Mutational analysis of a nanobody against a LytR/AlgR family response regulator

The starting design is a 126-residue nanobody, modelled with its CDR3 loop along an edge of the target and its framework and CDR2 against neighbouring loops and a helix. The target is a LytR/AlgR family response regulator transcription factor from Enterococcus cecorum, possibly a single domain of it. All structures and binding effects described here are computed, not measured, and may be mistaken.

Target sequence: MDEFVYFKVDDRYIEVHLVNKKDNFLILSRIKDLEQKFVELPFIRCHKSYIISLIQSEKITVTSASLSNQETIPVGRRFYPKL

Starting nanobody: QVQLVESGGGLVQAGGSLRLSCAVSGRDIRINRGGWFRQAPGKEREFVATIRLSSGSTLYADSVKGRFTISRDTAKNMVFLQMNSLKIEDTALYYCAVLVFQYDYETGEDEYRNYWGQGTQVTVSS

Co-folded model of the target and the binder:
């Protein structure tokens, strides 16, 4: 659970970003389906193209989320109010 | 500045119960979500439970579902974890984490910020 940092849409695939970047991989999925699988888990869809880990999030603003791996992920206007 | 203090840990026999408390202090803050996480020696930290303070909606790890109950007191800025039917494998350092809605005077913007406590030890003996 703590190994996941964020998920990003890449065409038909989802990029799975891990704490250890060497272990990043792709899955064939839609982000909406992945979001549904995470309903009971500490992940939040923050953008049409991104799901982020609550565990690995440090700060979330109306435009961006800062993650523990020092990356910044965009936050979509439609998604910020749902937090 | 926001501070978290966990309490309620200790030594307990298997089958027993403990109640953990997380008190959040700070000026002009609102807790959006609270959660409990744990880390056993030599293991990675793992999710235990989370609660959304506005709705009371909860989420639990499969390993604790039915045994642990997360709750909140919104007025007092507190989050709790009732731990029943404790097992030896529940032994860990338990952390409170909160997602806090606050105003950042340096940027002039509202933000959600995640804060972590120092942890409270739970030890379950046979």
């Amino acid at each position: 659970m703590d190994e996941f940092v964020y998920f990003k849409v890449d065409d038909r695939y989802i990029e799975v970003h891990l704490v250890n970047k060497k272990d990043n991989f792709l899955i064939l999925s839609r982000i909406k389906d992945l979001e549904q699988k995470f309903v009971e888990l500490p992940f939040i869809r923050c953008h049409k193209s991104y799901i982020i880990s609550l565990i690995q999030s440090e700060k979330i603003t109306v435009t961006s989320a800062s993650l523990s791996n020092q990356e910044t992920i965009p936050v979509g206007r439609r998604f910020y109010p749902k937090l | 500045q926001v501070q978290l203090v966990e309490s309620g840990g200790g030594l307990v026999q298997a089958g027993g119960s403990l109640r953990l408390s997380c008190a959040v202090s700070g000026r002009d803050i609102r807790i959006n979500r609270g959660g409990w996480f744990r880390q056993a020696p030599g293991k990675e930290r793992e999710f235990v439970a989370t609660i959304r303070l506005s709705s009371g909606s909860t989420l639990y790890a499969d390993s604790v579902k039915g045994r642990f109950t997360i709750s909140r007191d919104t007025a007092k800025n507190m989050v709790f974890l009732q731990m029943n039917s404790l097992k030896i494998e529940d032994t860990a350092l338990y952390y409170c984490a909160v997602l806090v809605f606050q105003y950042d005077y340096e940027t002039g913007e509202d933000e959600y910020r995640n804060y972590w406590g120092q942890g409270t030890q739970v030890t379950v003996s046979s």

Numbering is sequential along each chain rather than by an antibody scheme. In CDR3, Tyr112 pairs its backbone with target Ile60 and rests against Tyr80 and Leu83, while Asn114 hydrogen-bonds to the backbone of Leu54, Ser57 and Glu58. Binder Glu111 and Arg113 lie beside target Lys59. In CDR2, Arg52 bonds to the backbone of target Leu83, and Leu59 covers Glu40 and Leu41. From the framework, Phe37 meets target Ile55, Phe47 meets Met1 and Pro42, and Arg45 forms a salt bridge with Asp2.

Every mutation is in the binder. Each mutant is built on and compared with the template, meaning the best design so far.

1. The Y112G mutant gives a predicted loss of affinity. Glycine keeps the CDR3 backbone pairing with target Ile60 but has no ring to lay against Tyr80 and Leu83. Binder Leu99 and Phe101 pick up contacts with target Ile60 and Tyr80, apparently without making up the difference.

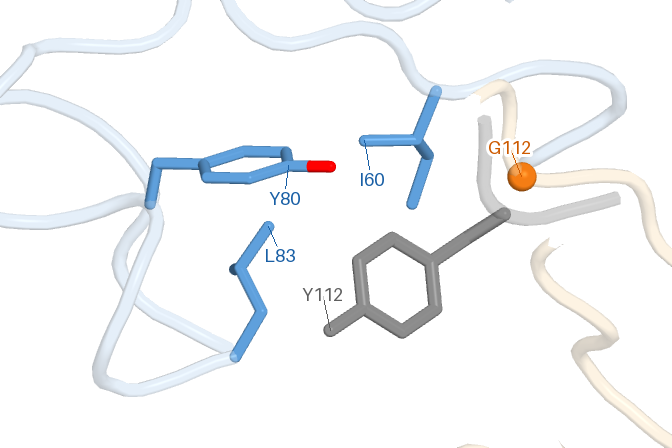
Y112G beside target Ile60, Tyr80 and Leu83, with the old side chain gray, the new one orange and target residues blue, as in all close-ups. These views use one predicted model apiece and draw its polar contacts as dashes; the text goes by what most predictions agree on, which may be fewer bonds.

2. For F101Y, the computed verdict is an equivalent binder. Either ring at this CDR3 position only grazes target Tyr80, so the added hydroxyl seems to have little to act on. Binder Arg33 gains contact with target Leu54, but the template stays unchanged.

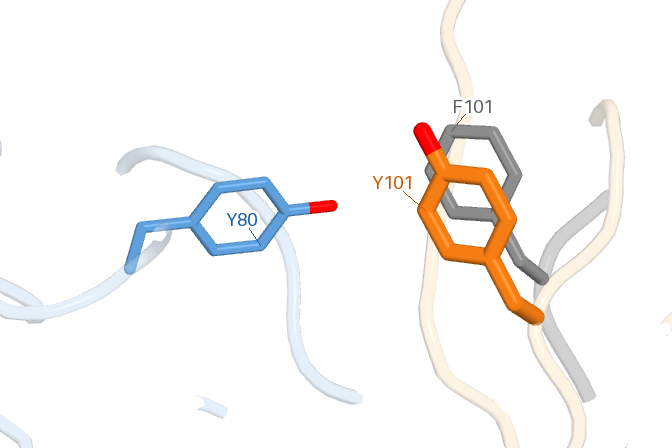
F101Y shown with target Tyr80.

3. The L59F+E111W+Y112G mutant is predicted to engage the target far less strongly than the template. It yields no reliable pose, so its contacts cannot be read. Removing the Tyr112 ring is unfavorable alone and probably contributes, but the effects of the other mutations cannot be separated.

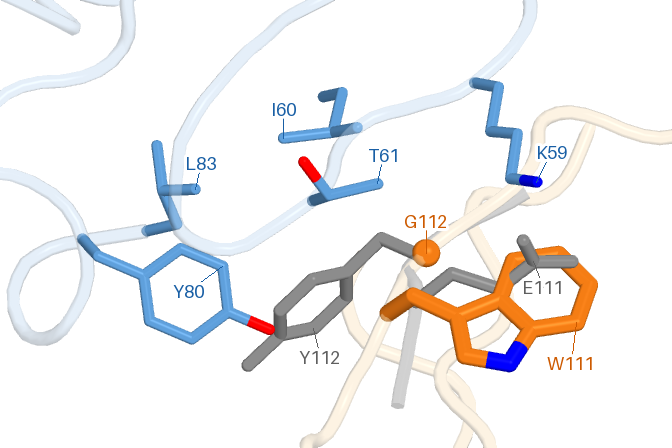
Y112G and E111W with target Lys59, Ile60, Thr61, Tyr80 and Leu83.

4. The binder bearing N32G is expected to hold the target about as well as the template. Asn32, in CDR1, merely brushes target Leu83, and glycine makes no lasting contact, so little seems to be lost. Binder Glu44 also comes near the like-charged target Glu3. The mutation is not retained.

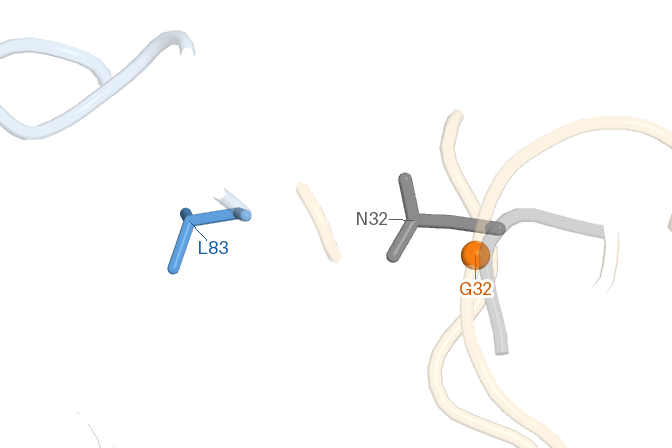
N32G shown with target Leu83.

5. Y112W is predicted to reduce affinity. Whereas tyrosine sits against target Ile60, Tyr80 and Leu83, the tryptophan mutant cannot be placed with confidence. Since glycine also fares worse, the site may need a ring of about tyrosine's size and shape.

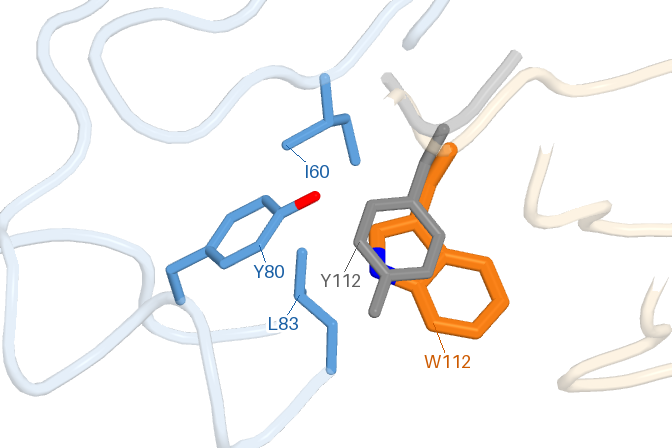
Y112W with target Ile60, Tyr80 and Leu83.

6. T58D+D110E+E111T leads to a predicted loss of affinity. In CDR2, aspartate gives up the faint contact of Thr58 with target Glu40. In CDR3, the longer Glu110 skims target Ile60, Thr61 and Val62 as well as Tyr80, and Thr111 still lies on Lys59. Removing an acid beside that lysine, or adding one near Glu40, could be costly, but neither is tested alone.

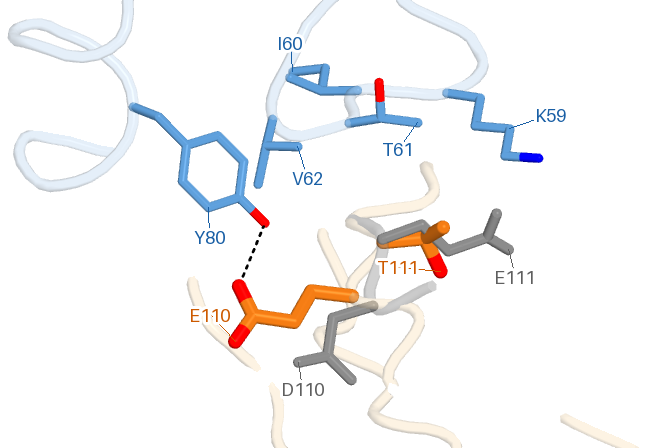
E111T and D110E with target Lys59, Ile60, Thr61, Val62 and Tyr80.

7. For N32T+E111W+N114L, the computed verdict is a greatly improved binder, which becomes the template. The pose shifts. Thr32 hydrogen-bonds to the backbone of target Leu83, and Trp111 lies on Lys59 while its own backbone bonds to Tyr80. Leu114 trades the asparagine's hydrogen bonds for nonpolar contact with target Leu54. Binder Arg33 reaches the backbone of target Lys82, Phe37 moves from Ile55 to Met1 and Leu41, and binder Leu59 leaves Leu41. Greater burial of nonpolar surface may help, though this mutant alone cannot apportion the credit.

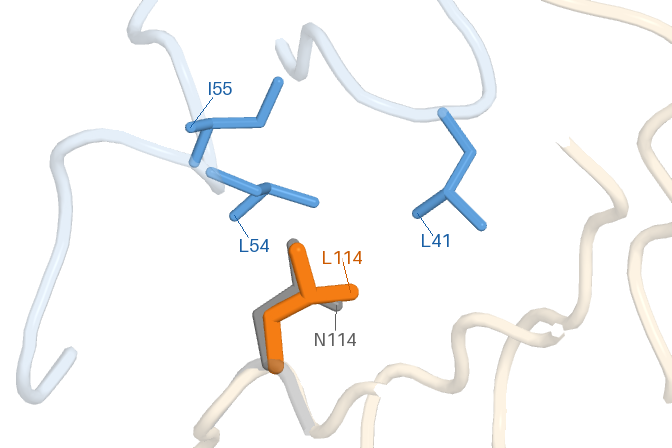
N114L with target Leu41, Leu54 and Ile55, the earlier binder being laid onto the new pose.

8. The L59F mutant is predicted to engage the target about as strongly as the template. In the shifted pose, Leu59 of CDR2 has no persistent partner, whereas phenylalanine reaches target Val39. This contact appears to add little, and leucine is kept.

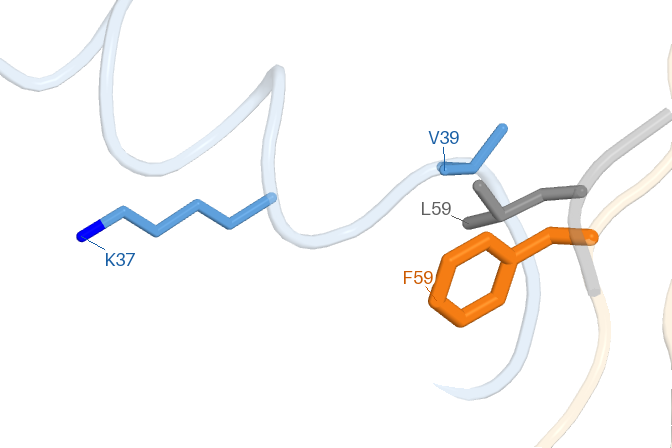
L59F with target Lys37 and Val39.

9. The binder bearing T50S+A97V+L114Q is expected to hold the target less well than the template. Ser50 in CDR2 contacts target Leu41 instead of Glu40, and Val97 in CDR3, like alanine, hardly reaches Leu41. Gln114 stays on target Leu54 and adds hydrogen bonds to the backbone of Leu54, Ile55 and Ser57. Binder Phe37 returns to Ile55, and Arg113 presses against the like-charged Lys59. The new bonds may not repay the cost of burying an amide, although the other mutations could share responsibility.

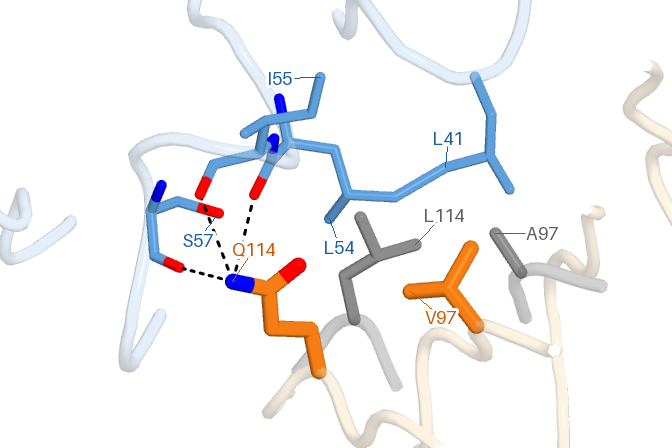
L114Q and A97V with target Leu41, Leu54, Ile55 and Ser57.

10. W111E is predicted to reduce affinity sharply. Restoring glutamate preserves contact with target Lys59 but loses the backbone bond to Tyr80. Binder Asp110 also loses a hydrogen bond to Tyr80, Leu99 leaves Leu83, and Arg45 leaves Met1. This reversion isolates Trp111 as an important part of the template: its broad ring probably positions CDR3 in a way that a complementary charge does not.

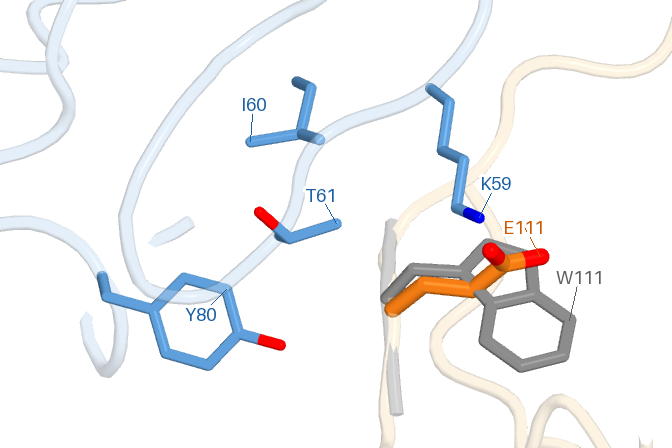
W111E with target Lys59, Ile60, Thr61 and Tyr80.

11. R52K leaves predicted affinity near parity. Arg52 in CDR2 now forms a salt bridge with target Glu40, whereas lysine only grazes Glu40 and Lys82. Binder Arg113 also slips off target Glu58. The salt bridge thus seems dispensable, perhaps because water competes for both charges, but the template keeps arginine.

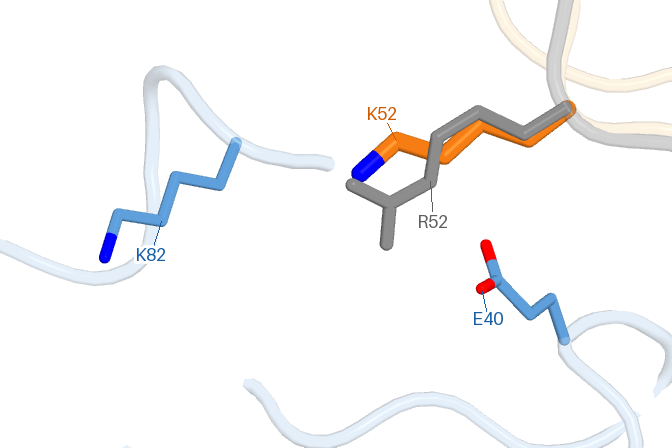
R52K with target Glu40 and Lys82.

12. For F101G+D110E+L114R, the computed verdict is a severely impaired binder. No dependable pose emerges. The mutations remove a ring near target Tyr80, lengthen the acid that bonds to it, and put a charge where leucine meets Leu54. Any of these could disturb CDR3.

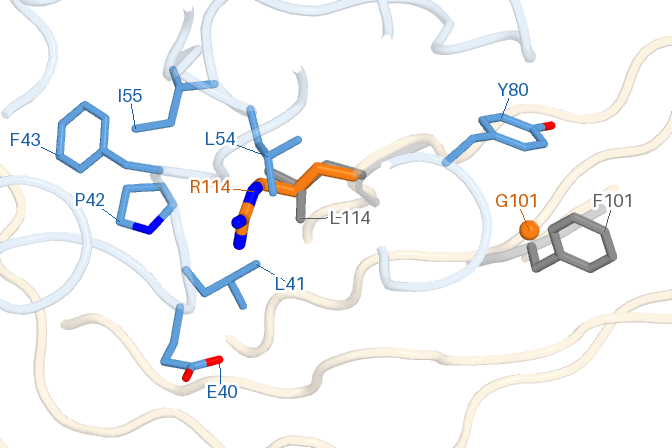
L114R and F101G, laid onto the template's pose, with target Glu40, Leu41, Pro42, Phe43, Leu54, Ile55 and Tyr80.

13. The L114F mutant is predicted to engage the target more strongly than the template, and replaces it. Leucine rests only on target Leu54, while phenylalanine spans Leu41, Leu54 and Ile55. The larger nonpolar side chain plausibly covers this hydrophobic patch more completely.

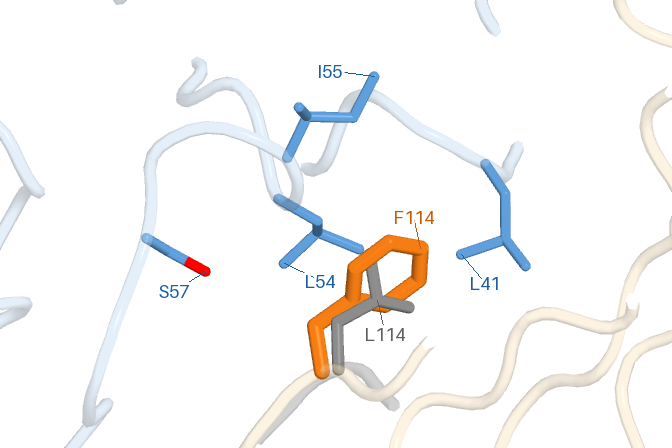
L114F with target Leu41, Leu54, Ile55 and Ser57.

14. The binder bearing G35W is expected to hold the target better than the template, and is carried forward. Gly35 in CDR1 scarcely reaches target Leu41. Tryptophan lies against Pro42 and Leu54 and hydrogen-bonds to the backbone of Glu40, suggesting that it fills vacant space while satisfying its ring NH. Binder Phe47 gains contact with target Glu40, and Phe114 with Pro42. In exchange, binder Arg33 loses its salt bridge to Glu40, and both it and Phe37 leave Leu41.

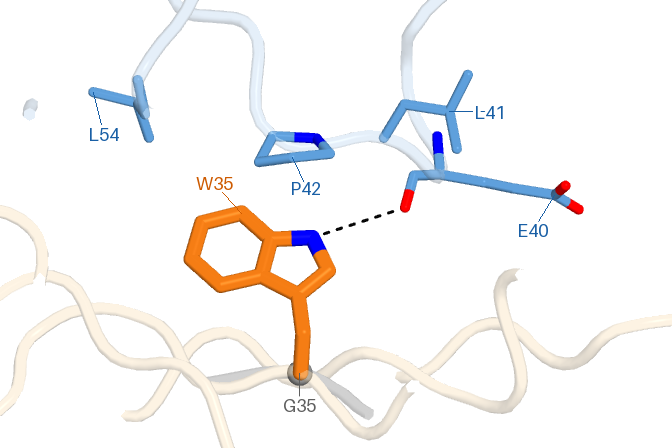
G35W with target Glu40, Leu41, Pro42 and Leu54.

15. T50V+D110K+F114Y is predicted to reduce affinity. Val50 remains marginal beside target Val39, and Tyr114 keeps the contacts of phenylalanine with Pro42, Leu54 and Ile55. Lys110, however, loses the aspartate's hydrogen bonds and close contact with target Tyr80, and binder Trp111 lets go of Thr61 and Tyr80. The contacts point toward the charge reversal, though a penalty for the Tyr114 hydroxyl cannot be excluded.

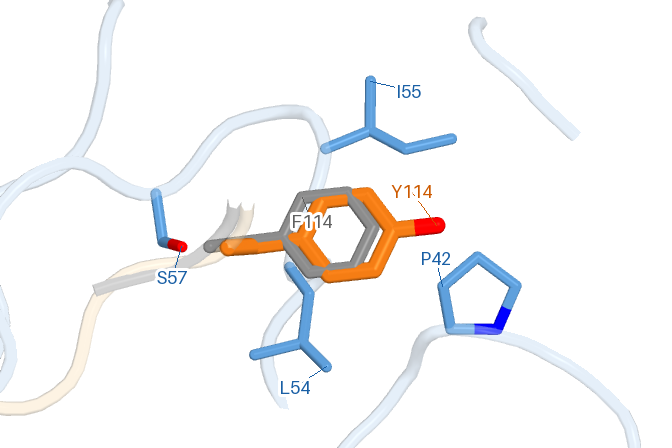
F114Y with target Pro42, Leu54, Ile55 and Ser57.

16. R33Y+D110N+W111E brings a predicted loss of affinity. In CDR1, Arg33 rests on target Ile44, whereas tyrosine only brushes Lys82 and Leu83. Asn110 and Glu111 lack their predecessors' bonds to target Tyr80, and Glu111 keeps Lys59 but not Thr61. Binder Tyr112 also loses its bond to the Tyr80 backbone, and Leu99 leaves Leu83. Given the earlier reversion, W111E may explain much of this loosening.

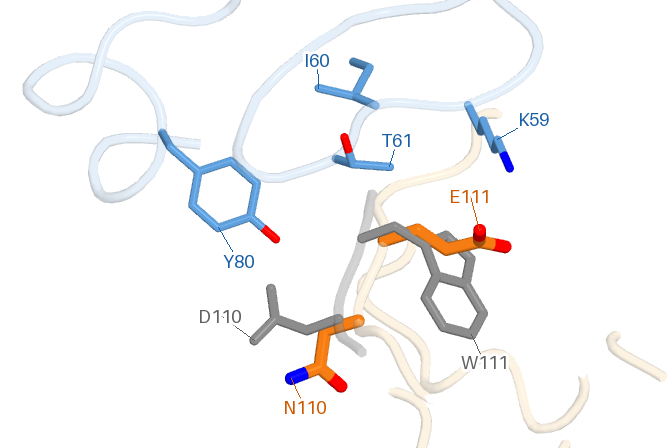
W111E and D110N with target Lys59, Ile60, Thr61 and Tyr80.

17. For F114H, the computed verdict is a greatly impaired binder. Histidine still meets target Leu54 and Ile55 but misses Pro42. Binder Trp35 loses its bond to Glu40, Leu99 leaves Leu54, and Arg113 moves against the like-charged Lys59. A smaller, more polar ring appears to suit this patch poorly and to unsettle its neighbours.

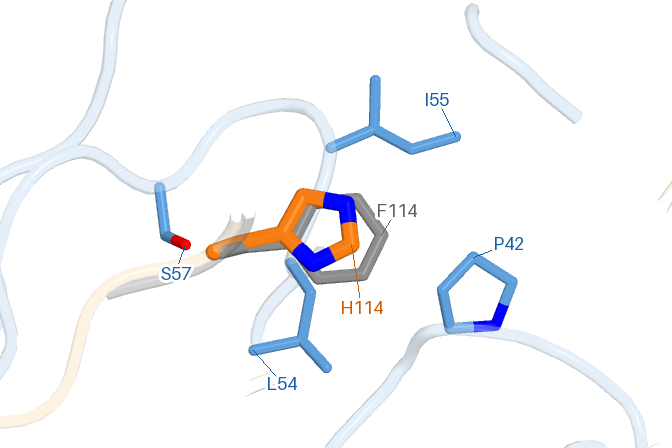
F114H with target Pro42, Leu54, Ile55 and Ser57.

18. The L59F+Y112G+F114D mutant is predicted to engage the target far less strongly than the template. Phe59 contacts target Val39 and Glu40 just as leucine does. Gly112 retains only the backbone pairing with Ile60, and Asp114 touches only Leu54. Binder Trp35 and Arg113 lose hydrogen bonds, and Trp111 leaves Thr61. Although binder Phe101 moves onto target Tyr80 and Leu83, and Thr32 onto Leu83, removing both rings and placing a charge on nonpolar surface probably costs much more.

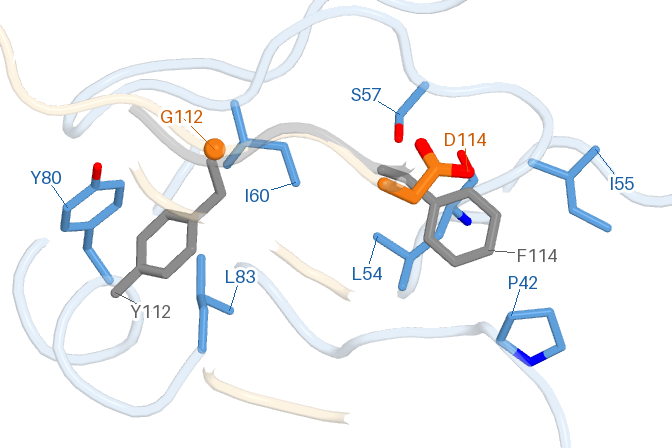
Y112G and F114D with target Pro42, Leu54, Ile55, Ser57, Ile60, Tyr80 and Leu83.

19. The binder bearing W111E is expected to hold the target less well than the template. Glutamate again keeps target Lys59 while giving up Thr61 and the backbone bond to Tyr80. Binder Asp110 loses its bonds to Tyr80, and Leu99 leaves Leu83. The penalty is milder than in mutant 10, possibly because Trp35 and Phe114 now support the interface.

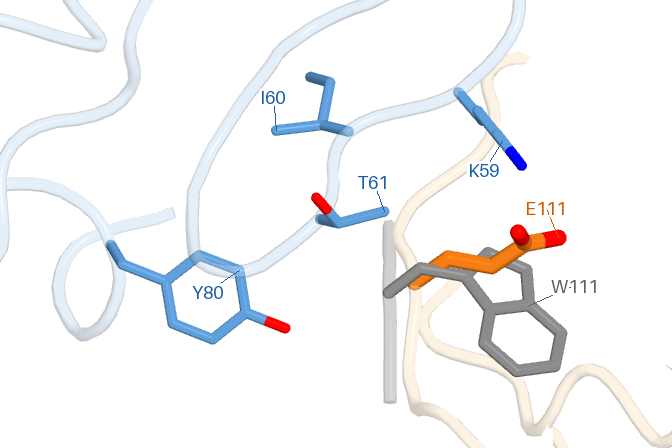
W111E with target Lys59, Ile60, Thr61 and Tyr80.

The best design overall is mutant 14, which differs from the start by N32T+G35W+E111W+N114F. It is predicted to bind far better than the starting nanobody, and its interface is modelled with confidence.

Final nanobody: QVQLVESGGGLVQAGGSLRLSCAVSGRDIRITRGWWFRQAPGKEREFVATIRLSSGSTLYADSVKGRFTISRDTAKNMVFLQMNSLKIEDTALYYCAVLVFQYDYETGEDWYRFYWGQGTQVTVSS

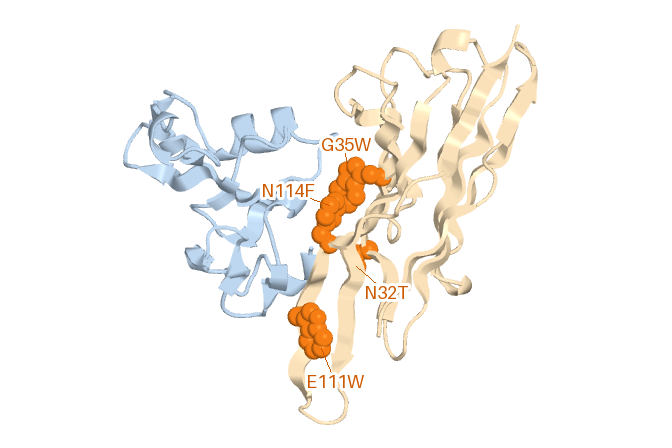
The whole final complex, with the target pale blue, the binder pale orange and side chains that differ from the start as orange spheres.

The predictions favor large, mostly nonpolar side chains on two regions of this target. The patch formed by Pro42, Leu54 and Ile55 is best served by phenylalanine at binder position 114 and tryptophan at 35, which also bonds to the Glu40 backbone. Along target Lys59, Ile60 and Thr61 and across to Tyr80 and Leu83, they favor tryptophan at binder position 111 and tyrosine at 112, with the CDR3 backbone paired to Ile60. Aspartate at 110 bonds to Tyr80 and is worth keeping, although its replacements are only tested in combination. Thr32 bonds to the Leu83 backbone, but its own contribution is not isolated. The conservative changes tried at binder positions 52, 59 and 101 make little difference.

The predictions disfavor glycine or tryptophan at 112, glutamate at 111 despite the neighbouring target lysine, and histidine at 114. Mutants with other polar or charged residues at 114 also fare worse, though always alongside further mutations. Overall, the modelled target rewards well-fitted aromatic rings, backed by backbone hydrogen bonds, more than charge pairing.